Interviewer: The target is a resolvase-like protein from Kribbella: MFDHPLAYAYLCAYLLPCASEVNRTKERLNAFAAASGLELAATFVEDDARRPLAFERFFRAVVRDQVEVVLLPSLLHVMVLGSPGRIREYFEAATEARIVIIDQDVTNLVGEAIS

The starting binder is a nanobody, numbered sequentially along its chain: QVQLQESGGGLVMTGGSLRLSCAVSGRTDITATMAWFRQAPGKEREFVSGMNWLSDITYSADSVKDRFTISRDKTKNTVYLQMNSLKPEDTAVYYCAAAVIPLWSGIPSPSLYNYWGQGTQVTVSS

Predicted starting complex, target first:
Amino acid sequence: MFDHPLAYAYLCAYLLPCASEVNRTKERLNAFAAASGLELAATFVEDDARRPLAFERFFRAVVRDQVEVVLLPSLLHVMVLGSPGRIREYFEAATEARIVIIDQDVTNLVGEAIS
Amino acid sequence: QVQLQESGGGLVMTGGSLRLSCAVSGRTDITATMAWFRQAPGKEREFVSGMNWLSDITYSADSVKDRFTISRDKTKNTVYLQMNSLKPEDTAVYYCAAAVIPLWSGIPSPSLYNYWGQGTQVTVSS
């Protein structure tokens, strides 16, 4: 018996000015998940733009656990992987998960995607 | 499923050129990295050249980077390896490999690549 769909999150610490901002971003991801009826079970934090090993772990975990929703703070956090549009299409096709962005500047699109 | 089929191998003289092709079929939408590896008799499989298909960034092993060029034809889902100034030490079976996960440097570990072709023999004679 499951009350909420499972979600994982990914963020790049090097895009944020300090460790406290990383923690605040994690809090925003958790708050967004709770407000959206999602169980955020893990957050993967990347600290190396040239060797994004945390992304590899994130990707493998999403596939392994058949996670249906993944949360990002914004599309900037995946730009090192390629253009945002191509990355979204690739990721969703390869994992069968849906990317949801918590950035307030796109709230009406994110709200529609979650609902 | 991703299927890879190499072609273009053969016998060539020292100093010559050869172009290998790798046709990619199946779930090409999930393929993020392509690479060429080679294996000479009695040696371990080694990385030659790779391409991140999301960003089009390419990387080559130091031993070949001034002579070999990896490229793609987006309309045919085909990856090429142009090999110039060939030497006898380039003699090997050349393999095309694909990874679902994007890799930024063509990381040399073969275990990171999910799909492999059957290989094509390149023989460079003196």

Where is the site?

Designer: It spans the target's helical residues F55, E56, F59, R60, L81, R86, I87, E89, Y90, A93 and A94, and loop residues R50, R51, P52, G82 and S83. All structures and binding changes here come from computation, with no measurement to confirm them. Edits are to the binder, and each candidate is compared with the template, the best design so far.

Interviewer: The start has no reliable pose, so P102 in CDR3 has no assignable contacts. Is P102M predicted to hold on more tightly?

Designer: Seemingly yes, and it becomes the template. M102 rests against the target's L81 and I87, where a flexible, oily side chain plausibly suits the hydrophobic surface.

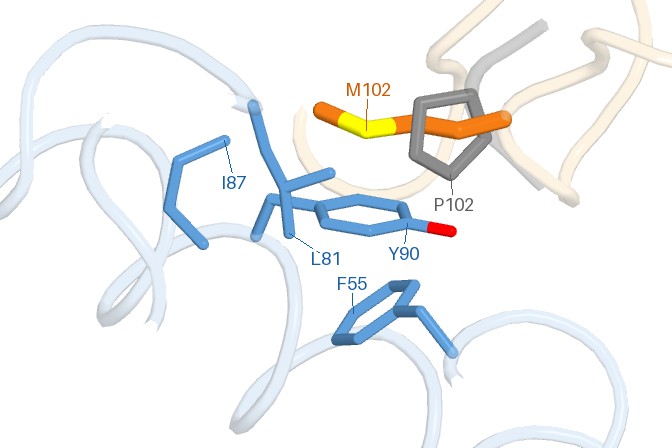
P102M beside target F55, L81, I87 and Y90, with the old side chain gray, the new orange and the target's residues blue. In every panel, a dashed line is a polar contact in that particular model; the text goes by what most predictions agree on, which may be fewer bonds.

Interviewer: A32 in CDR1 lies against target Y90, and S105 in CDR3 hydrogen-bonds to target E56. True or false: A32Y/S105L boosts predicted affinity.

Designer: False; it drops sharply, and no dependable pose remains. Tyrosine may crowd Y90, and leucine lacks serine's hydroxyl, but either edit could be responsible.

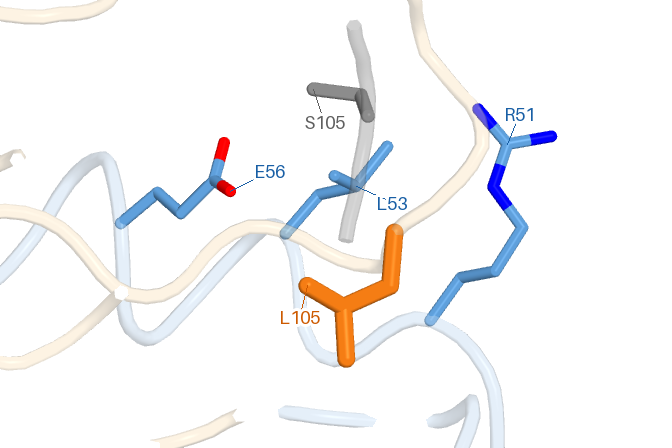
S105L overlaid on the template's pose, near target R51, L53 and E56.

Interviewer: L54 in CDR2 sits against target R86, I87 and Y90. Should I worry about L54W?

Designer: Yes, binding is predicted to worsen. The pose turns uncertain, perhaps because tryptophan is too bulky for the space leucine fills.

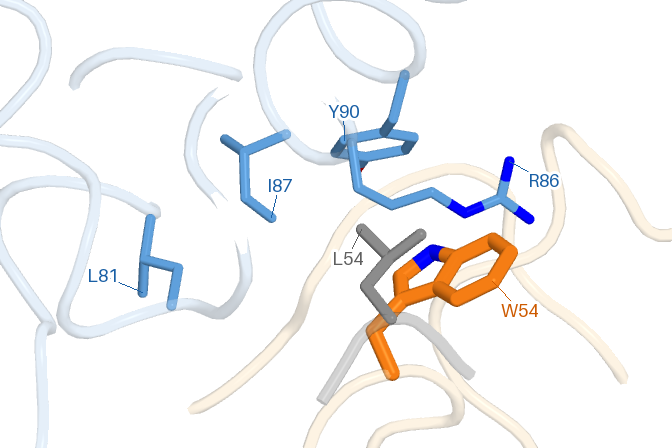
L54W near target L81, R86, I87 and Y90.

Interviewer: Binder W53 grazes target R86, S55 grazes L81 and G82, and L103 grazes E56. Does W53I/S55R/L103D grip more tightly?

Designer: Seemingly not; its predicted grip stays similar, so the template stands. I53's backbone hydrogen-bonds to R86, while R55 bonds to V80's backbone and leans on L81. However, D103 makes no steady contact, and binder W104 and S105 lose their hold on E56, possibly through repulsion between the acids. Gains and losses may cancel.

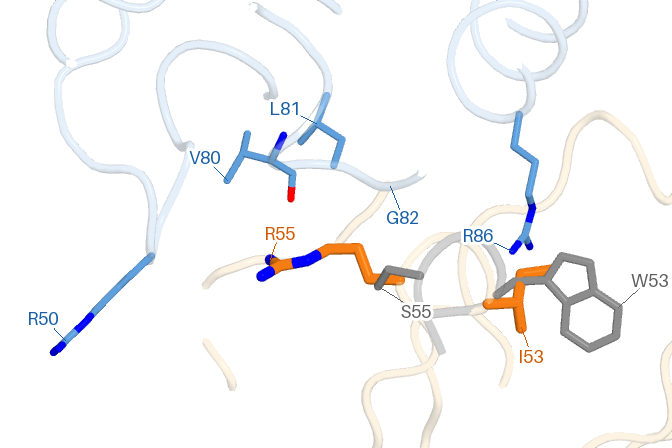
S55R and W53I near target V80, L81, G82 and R86.

Interviewer: Binder I101 contacts target E56, F59 and R60, and M102 contacts L81 and I87. True or false: I101K/M102Y raises predicted affinity.

Designer: False; it falls steeply, with no trustworthy pose. Lysine brings positive charge near F59 and R60, and tyrosine may fit poorly, though the effects aren't separated.

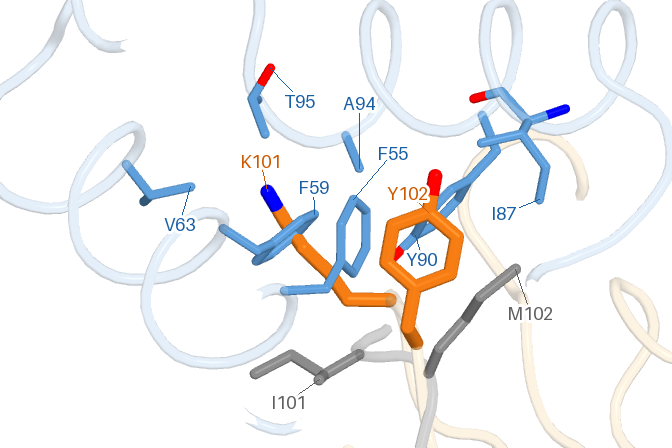
M102Y and I101K overlaid on the template's pose, near target F55, F59, I87 and Y90.

Interviewer: D29 in CDR1 only brushes target Y90 and A93. Could D29S hurt?

Designer: Yes, predicted binding weakens, and the placement becomes doubtful. Such light contacts don't explain the loss.

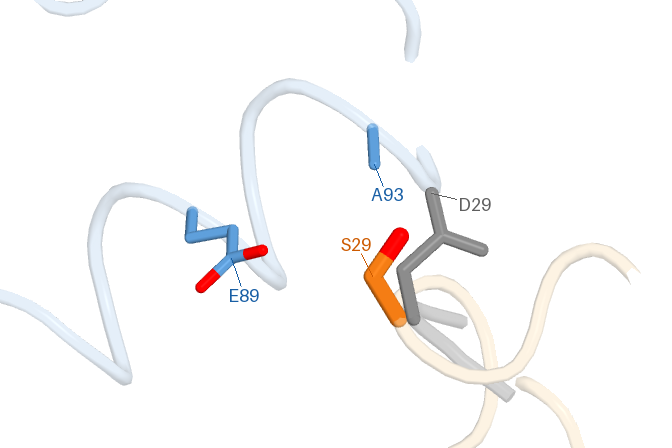
D29S near target E89 and A93.

Interviewer: Binder I101 still meets E56, F59 and R60, M102 meets L81 and I87, and L103 skims E56. Does I101T/M102P/L103T hold more tightly?

Designer: Seemingly yes, by prediction, and it is the new template. T101 keeps F59, T103 skims E56, and P102 nestles against F55, F59 and Y90. Binder W104 also gains F55. Proline's ring plausibly suits this aromatic cluster, but the unplaced start had proline too, so its neighbors probably matter.

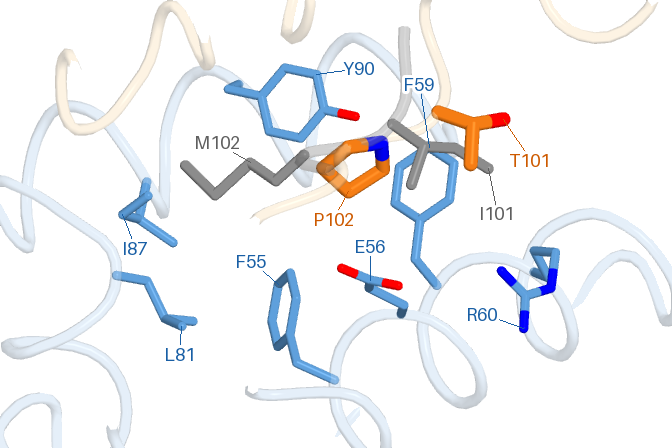
M102P and I101T near target F55, F59, R60 and Y90.

Interviewer: With binder P102 against those aromatic rings, true or false: P102N improves predicted affinity.

Designer: False; it plunges, and the binder has no settled position. A polar amide probably suits this hydrophobic patch less than proline or methionine does.

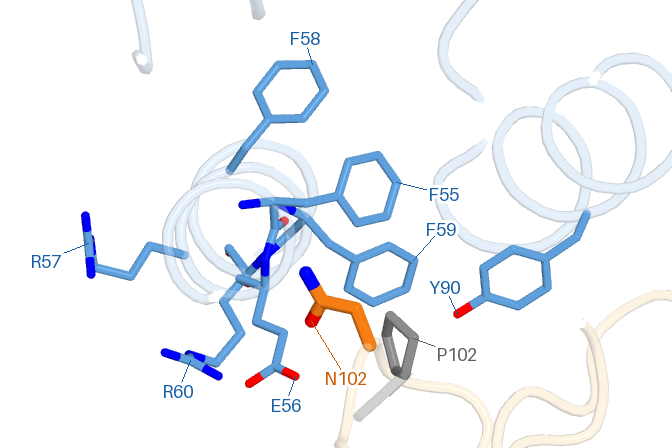
P102N overlaid on the template's pose, near target F55, F59 and Y90.

Interviewer: S55 in CDR2 lightly touches target L81. Is S55T cause for worry?

Designer: Yes, binding is expected to worsen. T55 actually makes fuller contact with L81, so the contacts leave the decline unexplained.

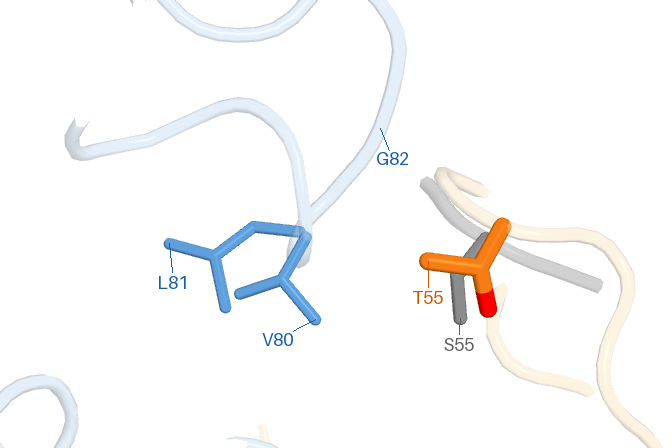
S55T near target V80, L81 and G82.

Interviewer: Binder V100's backbone hydrogen-bonds to target Y90, and P102 meets F55, F59 and Y90. W104 lies against P52, F55, E56 and L81, bonding through its backbone to E56 and through its side chain to L81's backbone. Does V100Y/P102Y/W104M grip harder?

Designer: Seemingly not; its modelled grip loosens greatly, leaving no credible pose. Methionine cannot reproduce tryptophan's broad ring or hydrogen bond, and the tyrosines may add crowding.

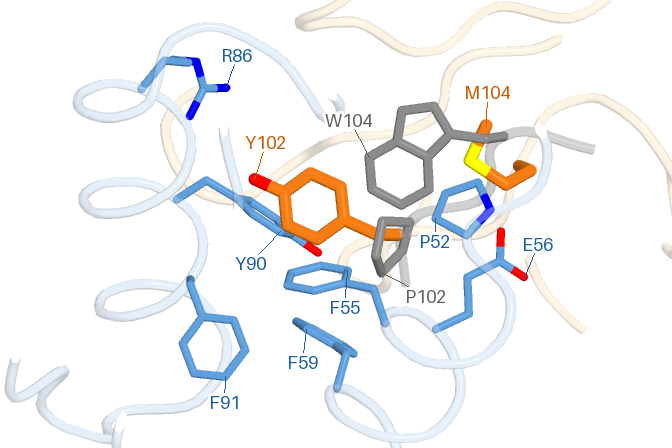
W104M and P102Y overlaid on the template's pose, near target P52, F55, E56, F59 and Y90.

Interviewer: In CDR1, D29 brushes target R86, Y90 and A93, I30 rests on A93 and A94, and A32 on Y90. True or false: D29Y/I30R/A32H boosts predicted affinity.

Designer: False; it is much lower, and the pose is unreliable. All three side chains grow, and arginine brings charge to a nonpolar patch. Any of that could disturb a close fit.

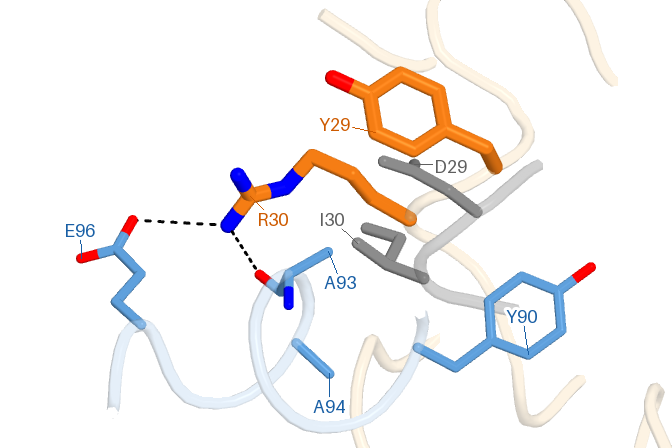
I30R and D29Y near target Y90, A93, A94 and E96.

Interviewer: Binder R27 grazes target A93, P102 meets the aromatic cluster, and W104 lies along P52, F55, E56 and L81. Might R27H/P102M/W104N wreck binding?

Designer: Yes, predicted binding is far worse, with no convincing placement. Methionine at 102 helped earlier, so I suspect the loss of tryptophan, though nothing isolates it.

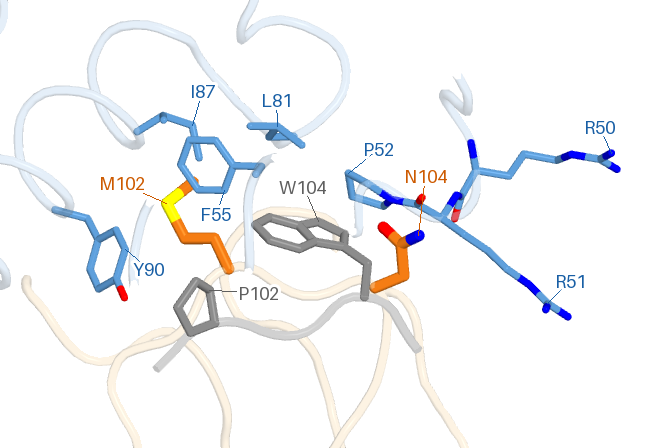
P102M and W104N overlaid on the template's pose, near target P52, F55, L81 and I87.

Interviewer: Binder V100 bonds to target Y90 through its backbone. Does V100Y alone hold more tightly?

Designer: Seemingly not; the predicted grip loosens. Y100 keeps that bond and adds contact with F59, so the contacts offer no clear reason.

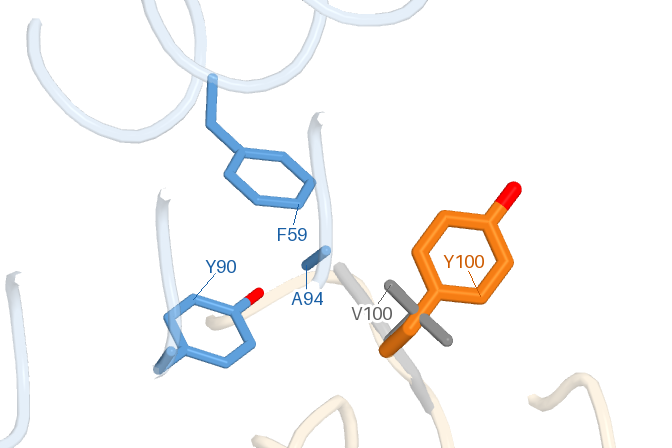
V100Y near target F59, Y90 and A94.

Interviewer: Binder T31's backbone bonds to target R86, W53 has no steady partner, and T103 skims E56. True or false: T31I/W53H/T103L lifts predicted affinity.

Designer: True, it rises, and this becomes the template. I31 has no steady contact, H53 brushes S83, and L103 settles against E56. Binder L54 gains a backbone hydrogen bond to S83, as S105 and G106 do to E56. The loops may sit better, but no single edit earns the credit.

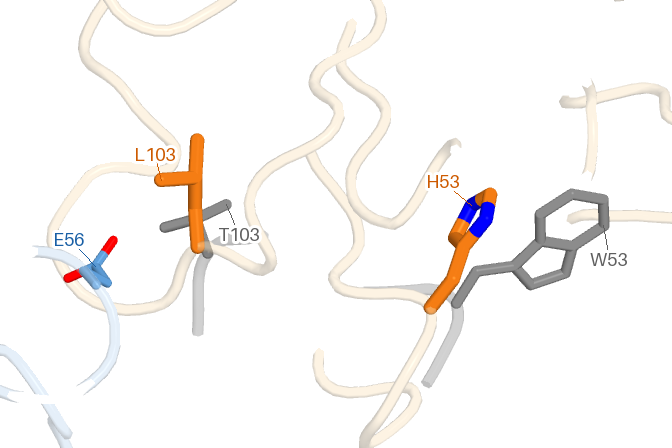
T103L and W53H, with target E56.

Interviewer: Binder I30 rests on target A93 and A94. Should I30F worry me?

Designer: Yes, binding is predicted to suffer badly, and the pose becomes uncertain. Phenylalanine is hydrophobic too, so its size or shape is the likely problem.

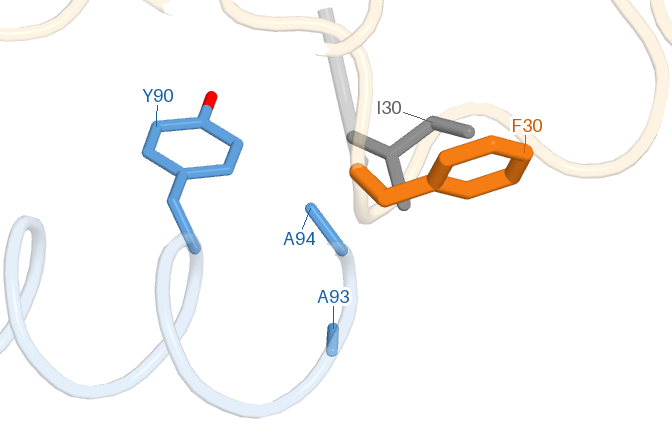
I30F near target Y90, A93 and A94.

Interviewer: Binder L54 lies against target I87 and Y90 and bonds through its backbone to S83, while L103 contacts E56. Does L54N/L103H bind more tightly?

Designer: Seemingly not; predicted binding weakens greatly, without a dependable pose. Position 103 has accepted varied residues, so I suspect the polar asparagine on hydrophobic I87 and Y90.

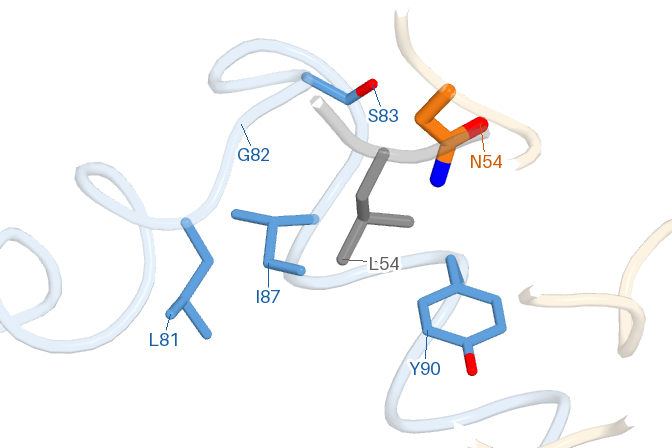
L54N overlaid on the template's pose, near target S83, I87 and Y90.

Interviewer: Binder D29 brushes target Y90 and A93, and L103 lies against E56. True or false: D29N/L103R boosts predicted affinity.

Designer: True, it goes up, and both edits enter the template. N29 contacts E89, R103 only grazes E56, and binder R27 gains a hydrogen bond to A93's backbone. L54 loses a bond to S83, and S105 its bonds to E56. Removing negative charge near E89 and adding positive charge near E56 may help, though no salt bridge appears.

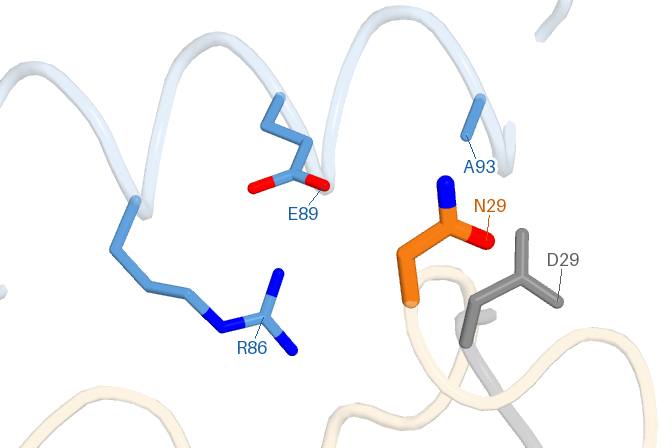
D29N near target R86, E89 and A93.

Interviewer: Binder I30 sits on target A93 and A94, and R103 grazes E56. Is I30V/R103G a risk?

Designer: Yes, predicted binding worsens greatly. Yet V30 keeps both alanines, G103 still grazes E56, and binder S105 regains its bonds to E56. The contacts don't explain it; a looser fit or a floppier loop might.

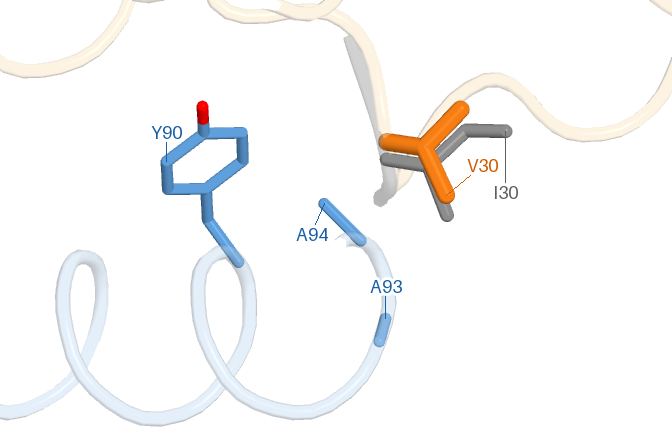
I30V near target Y90, A93 and A94.

Interviewer: Which design comes out best overall?

Designer: The template carrying D29N/T31I/W53H/I101T/L103R relative to the start. It is predicted to bind far better, with moderate confidence in its interface: QVQLQESGGGLVMTGGSLRLSCAVSGRTNIIATMAWFRQAPGKEREFVSGMNHLSDITYSADSVKDRFTISRDKTKNTVYLQMNSLKPEDTAVYYCAAAVTPRWSGIPSPSLYNYWGQGTQVTVSS

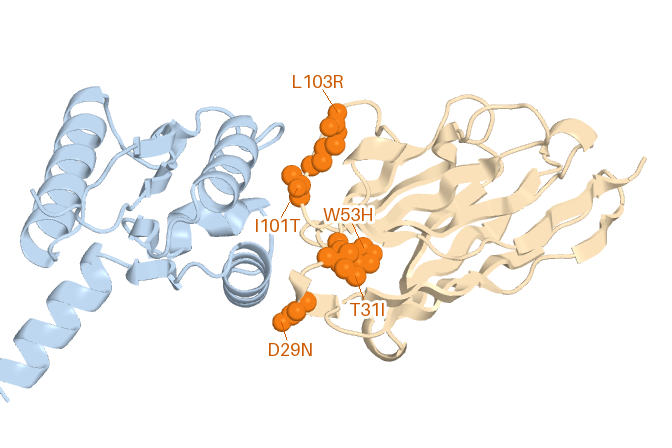
The final complex, with the target pale blue, the binder pale orange and side chains that differ from the start as orange spheres.

Interviewer: What does this target want from a binder?

Designer: The predictions favor nonpolar side chains that fit its helical surface closely. In CDR3, that means P102 against target F55, F59 and Y90, and the broad W104 across P52, F55, E56 and L81, although W104 is never edited alone. Beside them, T101 meets F59 and R60, and V100's backbone bonds to Y90.

They favor a medium aliphatic L54 on target I87 and Y90, I30 on A93 and A94, and a small A32 on Y90. Polar contacts complete the interface, with binder R27 bonding to A93's backbone, I31's backbone bonding to R86, and a neutral N29 beside E89. Arginine at 103 is favored as part of a pair with N29.

They disfavor bulky aromatics at binder positions 30, 54 and 100, asparagine at 102, serine at 29 and threonine at 55. Added contact alone does not ensure better predicted binding.